Variants of a minibinder against a bacterial pentapeptide repeat-containing protein

The target was a bacterial pentapeptide repeat-containing protein with the sequence: MNEVYLSDQNYNQLNFVQSPLQIGEYENCTFQNCNFEYVNFSQFKFTECEFTGCNLSMAKLAGTAFRDVIFKDCKMFGMHFDDCNEFGLSFSFDGCSLNNSVFYKTMIKRTLFKNCKLIEVDFAECNLSNSVFLNCDFSGATFEKTNLEKTDFRTSFNYIINPESNALKKAKFSLSEIHGLLRRFDIEIDKNS

The starting binder had the sequence: GAEERLRRIARLLEEADPEERQDFLASLAAVMSDGDLEEVDVVIAYFEFQVKIRQREERRENQ

The two are predicted to dock like this:
Amino acid sequence: MNEVYLSDQNYNQLNFVQSPLQIGEYENCTFQNCNFEYVNFSQFKFTECEFTGCNLSMAKLAGTAFRDVIFKDCKMFGMHFDDCNEFGLSFSFDGCSLNNSVFYKTMIKRTLFKNCKLIEVDFAECNLSNSVFLNCDFSGATFEKTNLEKTDFRTSFNYIINPESNALKKAKFSLSEIHGLLRRFDIEIDKNS
Amino acid sequence: GAEERLRRIARLLEEADPEERQDFLASLAAVMSDGDLEEVDVVIAYFEFQVKIRQREERRENQ
Repeated sequence: MNEVYLSDQNYNQLNFVQSPLQIGEYENCTFQNCNFEYVNFSQFKFTECEFTGCNLSMAKLAGTAFRDVIFKDCKMFGMHFDDCNEFGLSFSFDGCSLNNSVFYKTMIKRTLFKNCKLIEVDFAECNLSNSVFLNCDFSGATFEKTNLEKTDFRTSFNYIINPESNALKKAKFSLSEIHGLLRRFDIEIDKNS
Repeated sequence: GAEERLRRIARLLEEADPEERQDFLASLAAVMSDGDLEEVDVVIAYFEFQVKIRQREERRENQ
């Protein structure tokens, strides 16, 4: 199948599991309420696209390019963003569930995650400097050797981040959730004072 | 600098629909508490892109 170049297309309420999207480059396209569960996005290129209300869980991303892509209200379980083409990798997430997804060693500075579930997400060795996490749930998320310089966690919760193994210079935390930096010390913090 | 940032915000508020505007202002409020303008730029960029996509969709629907 020859690769396509498509621009300015709108895909709505389509099931691409049995009728796969044709491999190629998609620019300024929108995908609304589409099913991409387990689909193979290897070597696809998405530029200035939006996925809204889609199920992208377990999609394969080997060599996939995302350049200025928005994911809004998507189910995105088990996605391996560490397999993506790293050149120009940029996206934002709004209202997404990214449970068990992997960002290992990705360079995703200045990235916005807003109202996301980041349950058991692997951020080890990721560069998240200057990123903003608005109202995100980090239950079980992994941070190890992660660059979190100037990263904003003030409205987010359930993170456990070891300060000795992560770069935290000027990172921002709320007082109510600061205990996530102290878990290793087995101390008690009275939040009612 | 500050003049360019304010121009981007003003344009965004003018072009955003009411729901986008409320969401943008709430997101801005969440990051502005300490004057760190780098976070403001992250928020502005996201909403500029969201508004751009919505405007393109509206143009397609009106044709």

All structures and outcomes reported here came from computation, and none was measured.

Incorporating R56→S into the starting binder left predicted affinity about the same. In helix 3, R56 had hydrogen-bonded to target N28 and the backbone of target E48, whereas serine only grazed N28. Binder E57 also shifted its hydrogen bond from target N10 to Q32. The arginine appeared dispensable, but the starting design was retained.

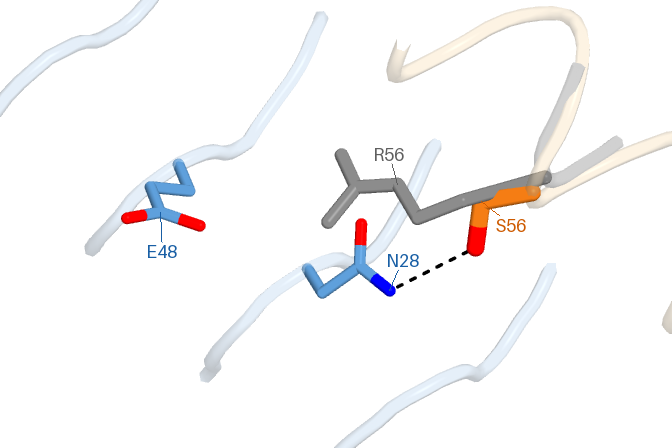
R56→S beside target N28 and E48, with the old side chain gray, the new one orange and target residues blue. Only one of the repeated predictions is pictured each time, with dashes for its possible hydrogen bonds; some don't hold up in repeat predictions, and the text doesn't count them.

After S27→N + Q50→G, modelled binding fell sharply relative to the start. S27 in helix 2 had lightly touched target K114 and L134, and Q50 in helix 3 had hydrogen-bonded to target E50. The mutant could not be placed reliably on the target. Glycine may have destabilized the helix, although neither edit was tested alone.

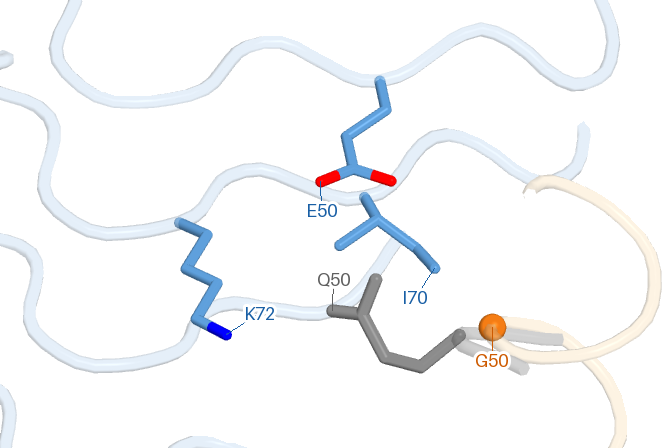
Q50→G beside target E50, I70 and K72.

E39→W produced looser predicted binding than the start. E39 in helix 3 had rested against target V132, D152 and K172, forming salt bridges with R154 and K172 despite the nearby negative charge of D152. The mutant's pose was uncertain, but tryptophan could not have kept those bridges and may have been too bulky.

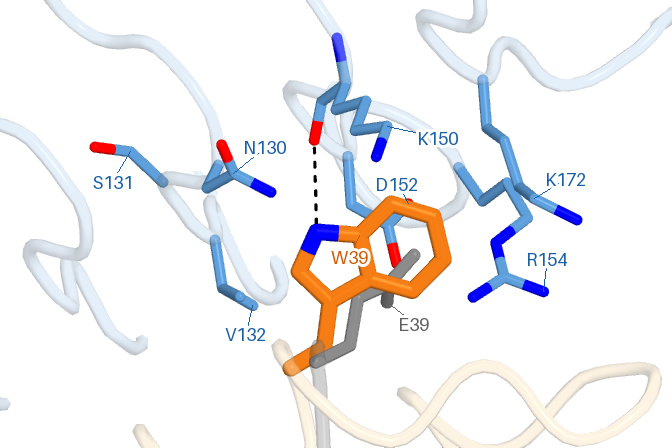
E39→W among target N130, S131, V132, K150, D152, R154 and K172.

Incorporating V31→Q + Y46→I greatly reduced predicted affinity. V31 in helix 2 had skimmed target V132, L134, D152 and R154. Y46 in helix 3 had lain across target strand residues I70, S92, D94 and L112 and hydrogen-bonded to D94. Isoleucine offered neither ring nor hydroxyl, but no dependable complex emerged, and the pair could not show which edit was responsible.

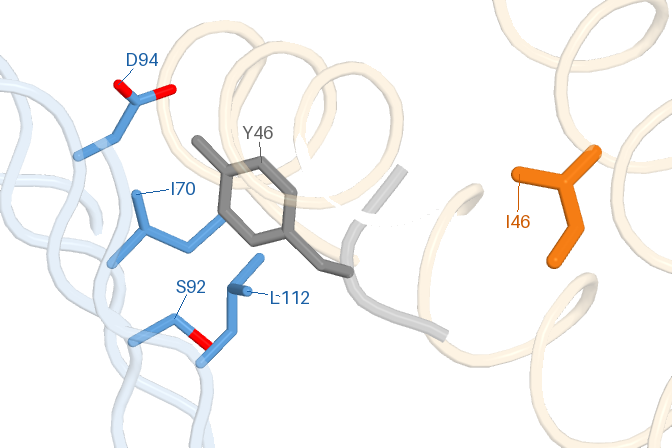
Y46→I, laid onto the earlier design's pose, with target I70, S92, D94 and L112.

With V31→Q alone, modelled binding also dropped far below that of the start, again without a trustworthy pose. This edit was thus sufficient for a large loss, leaving the effect of Y46→I unresolved. The faint contacts of V31 did not explain the result. A longer, polar side chain may have disturbed the binder's own packing or its approach to the target.

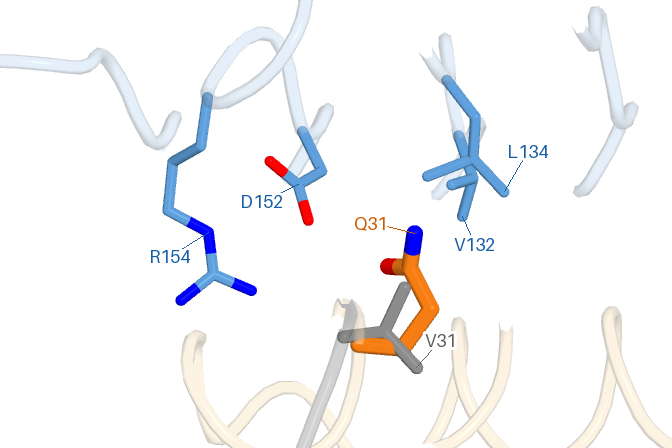
V31→Q, laid onto the earlier design's pose, with target V132, L134, D152 and R154.

A30→G + E39→P produced much looser predicted binding than the start. A30 in helix 2 had made only glancing contact with target L134, R154 and T155, while replacing E39 removed the charge behind its salt bridges. The mutant had no well-defined placement. Glycine and proline both tend to destabilize helices, so either could have contributed.

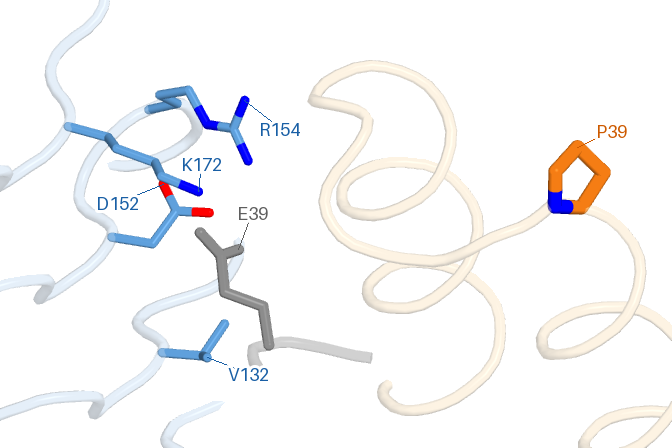
E39→P, laid onto the earlier design's pose, with target V132, D152, R154 and K172.

Incorporating A45→R boosted predicted affinity, and this mutant became the best design so far. A45 in helix 3 had made no consistent target contact, whereas arginine reached the backbone of target R110 with a hydrogen bond. The added reach apparently outweighed the loss of binder D34's salt bridge to target R154 and binder Q50's hydrogen bond to target E50.

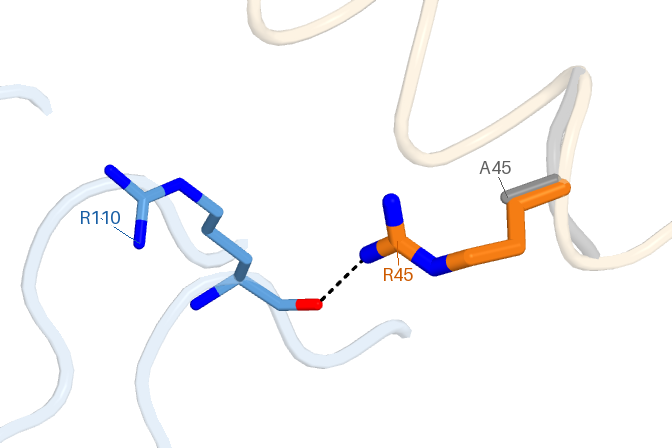
A45→R beside target R110.

After E39→L + Q50→R, modelled binding moved upward relative to the best design so far, and both edits were carried forward with R45. Leucine gave up the glutamate's salt bridges but nestled against target N130, V132, D152 and K172, with no charge to repel D152. Q50 had by then only brushed the target, whereas R50 formed a salt bridge with target D94, albeit near the positive K72 and K114. Either change, or both, could have supplied the gain.

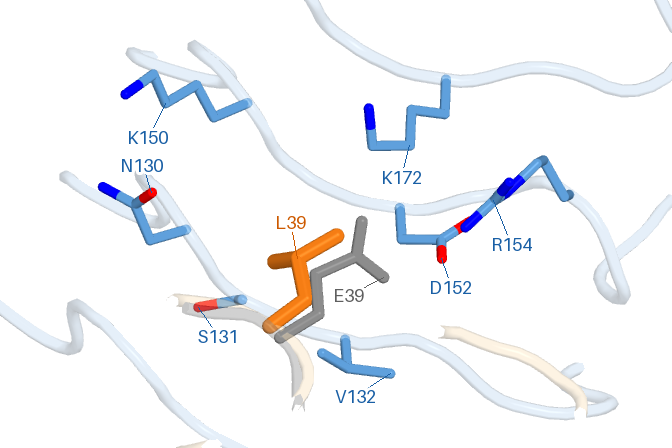
E39→L among target N130, S131, V132, K150, D152, R154 and K172.

R45→M + Y46→I produced far looser predicted binding than the best design so far. In that design, R45 formed a salt bridge with target D68, and Y46 retained its packing and its hydrogen bond to target D94. The mutant could not be positioned with confidence. Loss of the charge, the aromatic side chain or both probably undermined the middle of the interface.

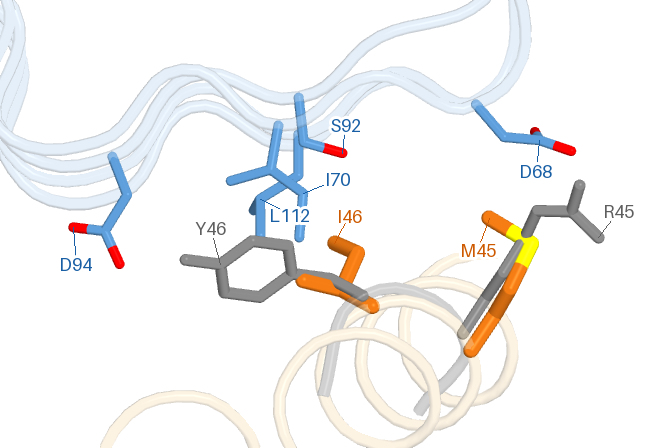
R45→M + Y46→I, laid onto the earlier design's pose, with target D68, I70, S92, D94 and L112.

Incorporating S27→Y + L39→T cut predicted affinity severely and left the pose unresolved. Tyrosine may have crowded target K114 and L134, which serine had scarcely reached. Threonine, shorter and less suited to a helix than leucine, may have packed less well around target V132. The two effects were not separated.

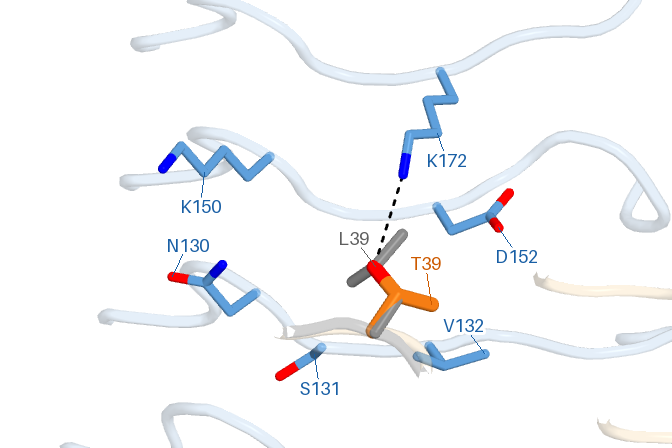
L39→T among target N130, S131, V132, K150, D152 and K172.

After L39→F, modelled binding moved downward from the best design so far. Phenylalanine still met target V132, D152 and K172 but exchanged N130 for K150 and T151. Binder E38 lost a salt bridge to target R110, while binder R60 gained a hydrogen bond to the backbone of target N28. Together with the tryptophan result, this suggested that large aromatic rings fitted position 39 poorly.

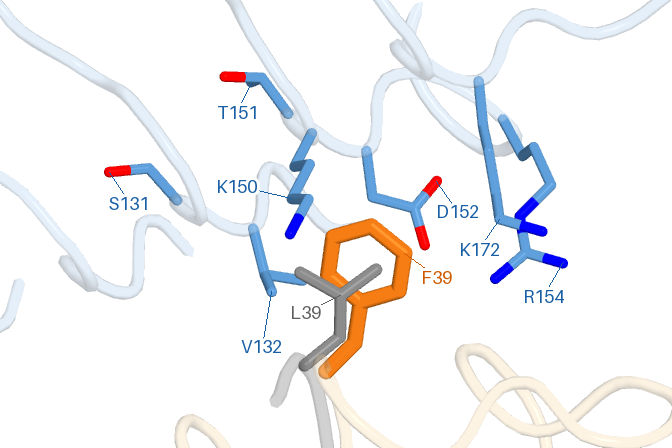
L39→F among target S131, V132, K150, T151, D152, R154 and K172.

Y46→V + R60→K produced much looser predicted binding, with no reliable pose. Valine was unlikely to cover the target surface from I70 to L112 as tyrosine had, and it lacked the hydroxyl that bonded to target D94. R60, late in helix 3, had packed and formed a salt bridge with target D8. Because lysine preserved that charge, Y46→V seemed the likelier cause, though it was not isolated.

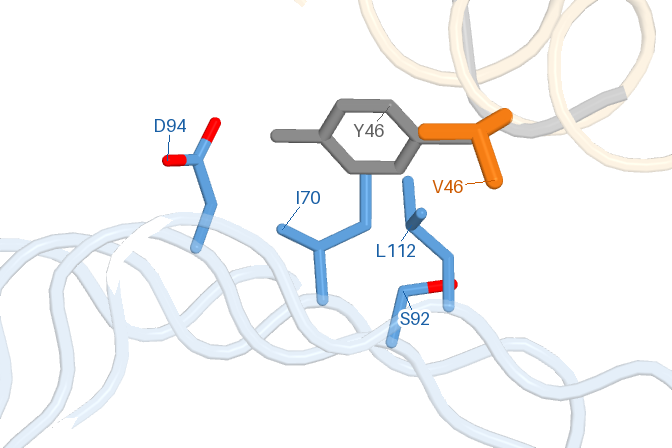
Y46→V, laid onto the earlier design's pose, with target I70, S92, D94 and L112.

Incorporating V42→Y sharply reduced predicted affinity. V42 in helix 3 had been tucked against target R110, L112 and V132. No convincing complex was obtained with tyrosine, suggesting that this largely nonpolar site had room for a compact side chain but not a large ring.

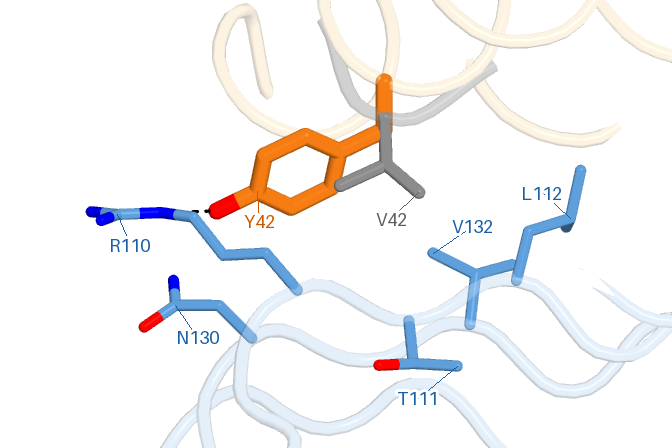
V42→Y among target R110, T111, L112, N130 and V132.

After E57→R, modelled binding rose above that of the best design so far, and the edit was kept. E57 in helix 3 had hydrogen-bonded to target T30 but sat near the like charge of target E50. Arginine lay against target N10 and T30 and formed a salt bridge with E50, so turning repulsion into attraction probably helped. Binder E38 also switched its salt bridge from target R110 to K150, and binder R60 gained a hydrogen bond to the backbone of target N28.

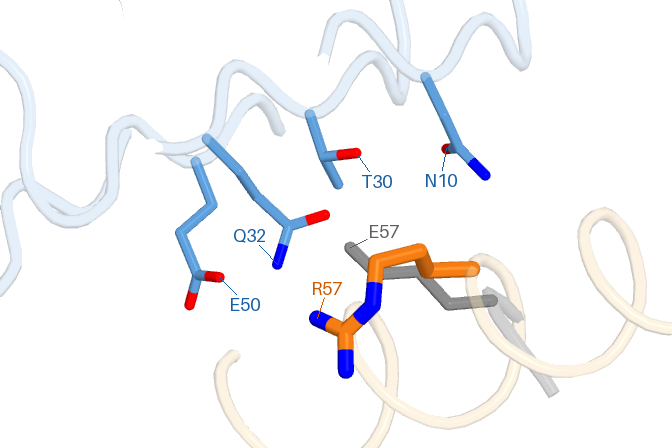
E57→R beside target N10, T30, Q32 and E50.

Y46→W + R57→W produced far looser predicted binding than the best design so far. W46 contacted target D68, I70, F91, S92 and L112 and hydrogen-bonded to the R110 backbone, but no longer engaged D94. W57 stayed against target N10 and T30 without the salt bridge to E50. Elsewhere, binder V42 lost its packing with target L112, and binder D34 lost its previously restored bridge to target R154. New contacts from binder V31 to target V132 and binder E61 to target N10 evidently did not compensate. Neither tryptophan could be blamed individually.

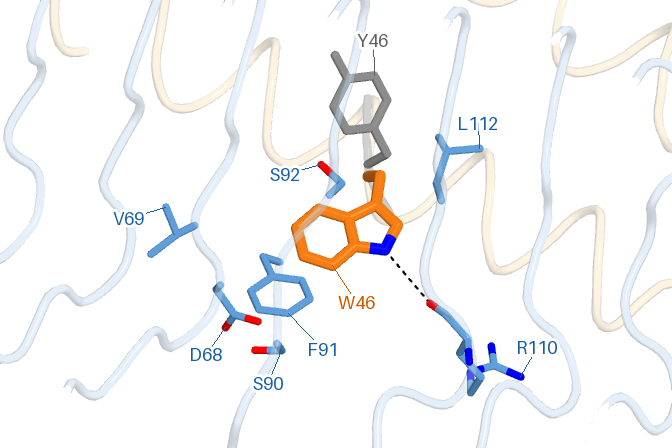
Y46→W among target D68, V69, S90, F91, S92, R110 and L112.

Incorporating D23→Y + D36→W greatly lowered predicted affinity. D23 in helix 2 had formed a salt bridge with target K114, despite lying near target D94, and D36 in the loop before helix 3 had paired with target K172. The mutant's placement was uncertain. Losing either charge pair, or adding aromatic bulk, could have accounted for the decline.

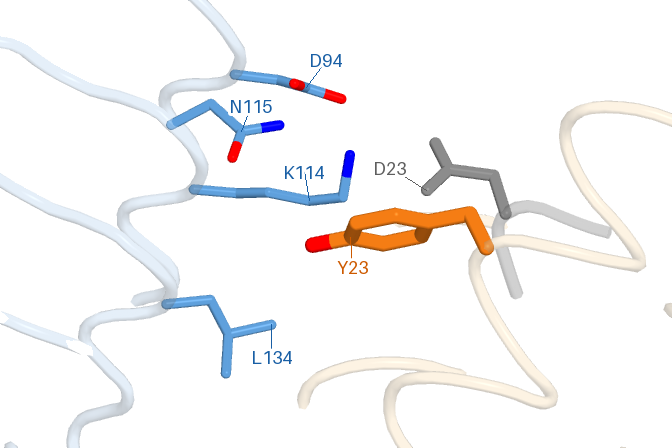
D23→Y, laid onto the earlier design's pose, with target D94, K114, N115 and L134.

The best design overall carried E39→L + A45→R + Q50→R + E57→R. It ranked far above the start in predicted binding, and its interface was modelled with confidence.

Its sequence was: GAEERLRRIARLLEEADPEERQDFLASLAAVMSDGDLELVDVVIRYFEFRVKIRQRRERRENQ

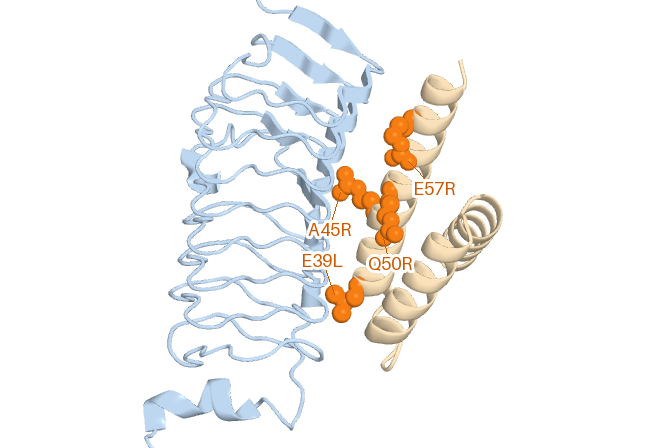
The whole final complex, with the target pale blue, the binder pale orange and side chains that differ from the start as orange spheres.

Overall, the predictions favored a binder that laid helix 3 across the target's strands, with a compact valine at 42 against target L112 and V132, and leucine rather than an aromatic residue at 39. Tyrosine at 46 supplied both packing and a hydrogen bond to target D94, although it was only ever replaced alongside another edit. The favored charges complemented the target: binder arginines at 45, 50 and 57 faced target D68, D94 and E50, while binder D23, D34, D36 and E38 met the basic target residues K114, K150, R154 and K172. Binder position 56 tolerated serine, but the lightly contacting V31 did not tolerate glutamine. The predictions disfavored large rings at 39 and 42 and, on the evidence of paired edits only, glycine or proline within the helices and aromatic replacements for the salt-bridging residues at 23, 36 and 57.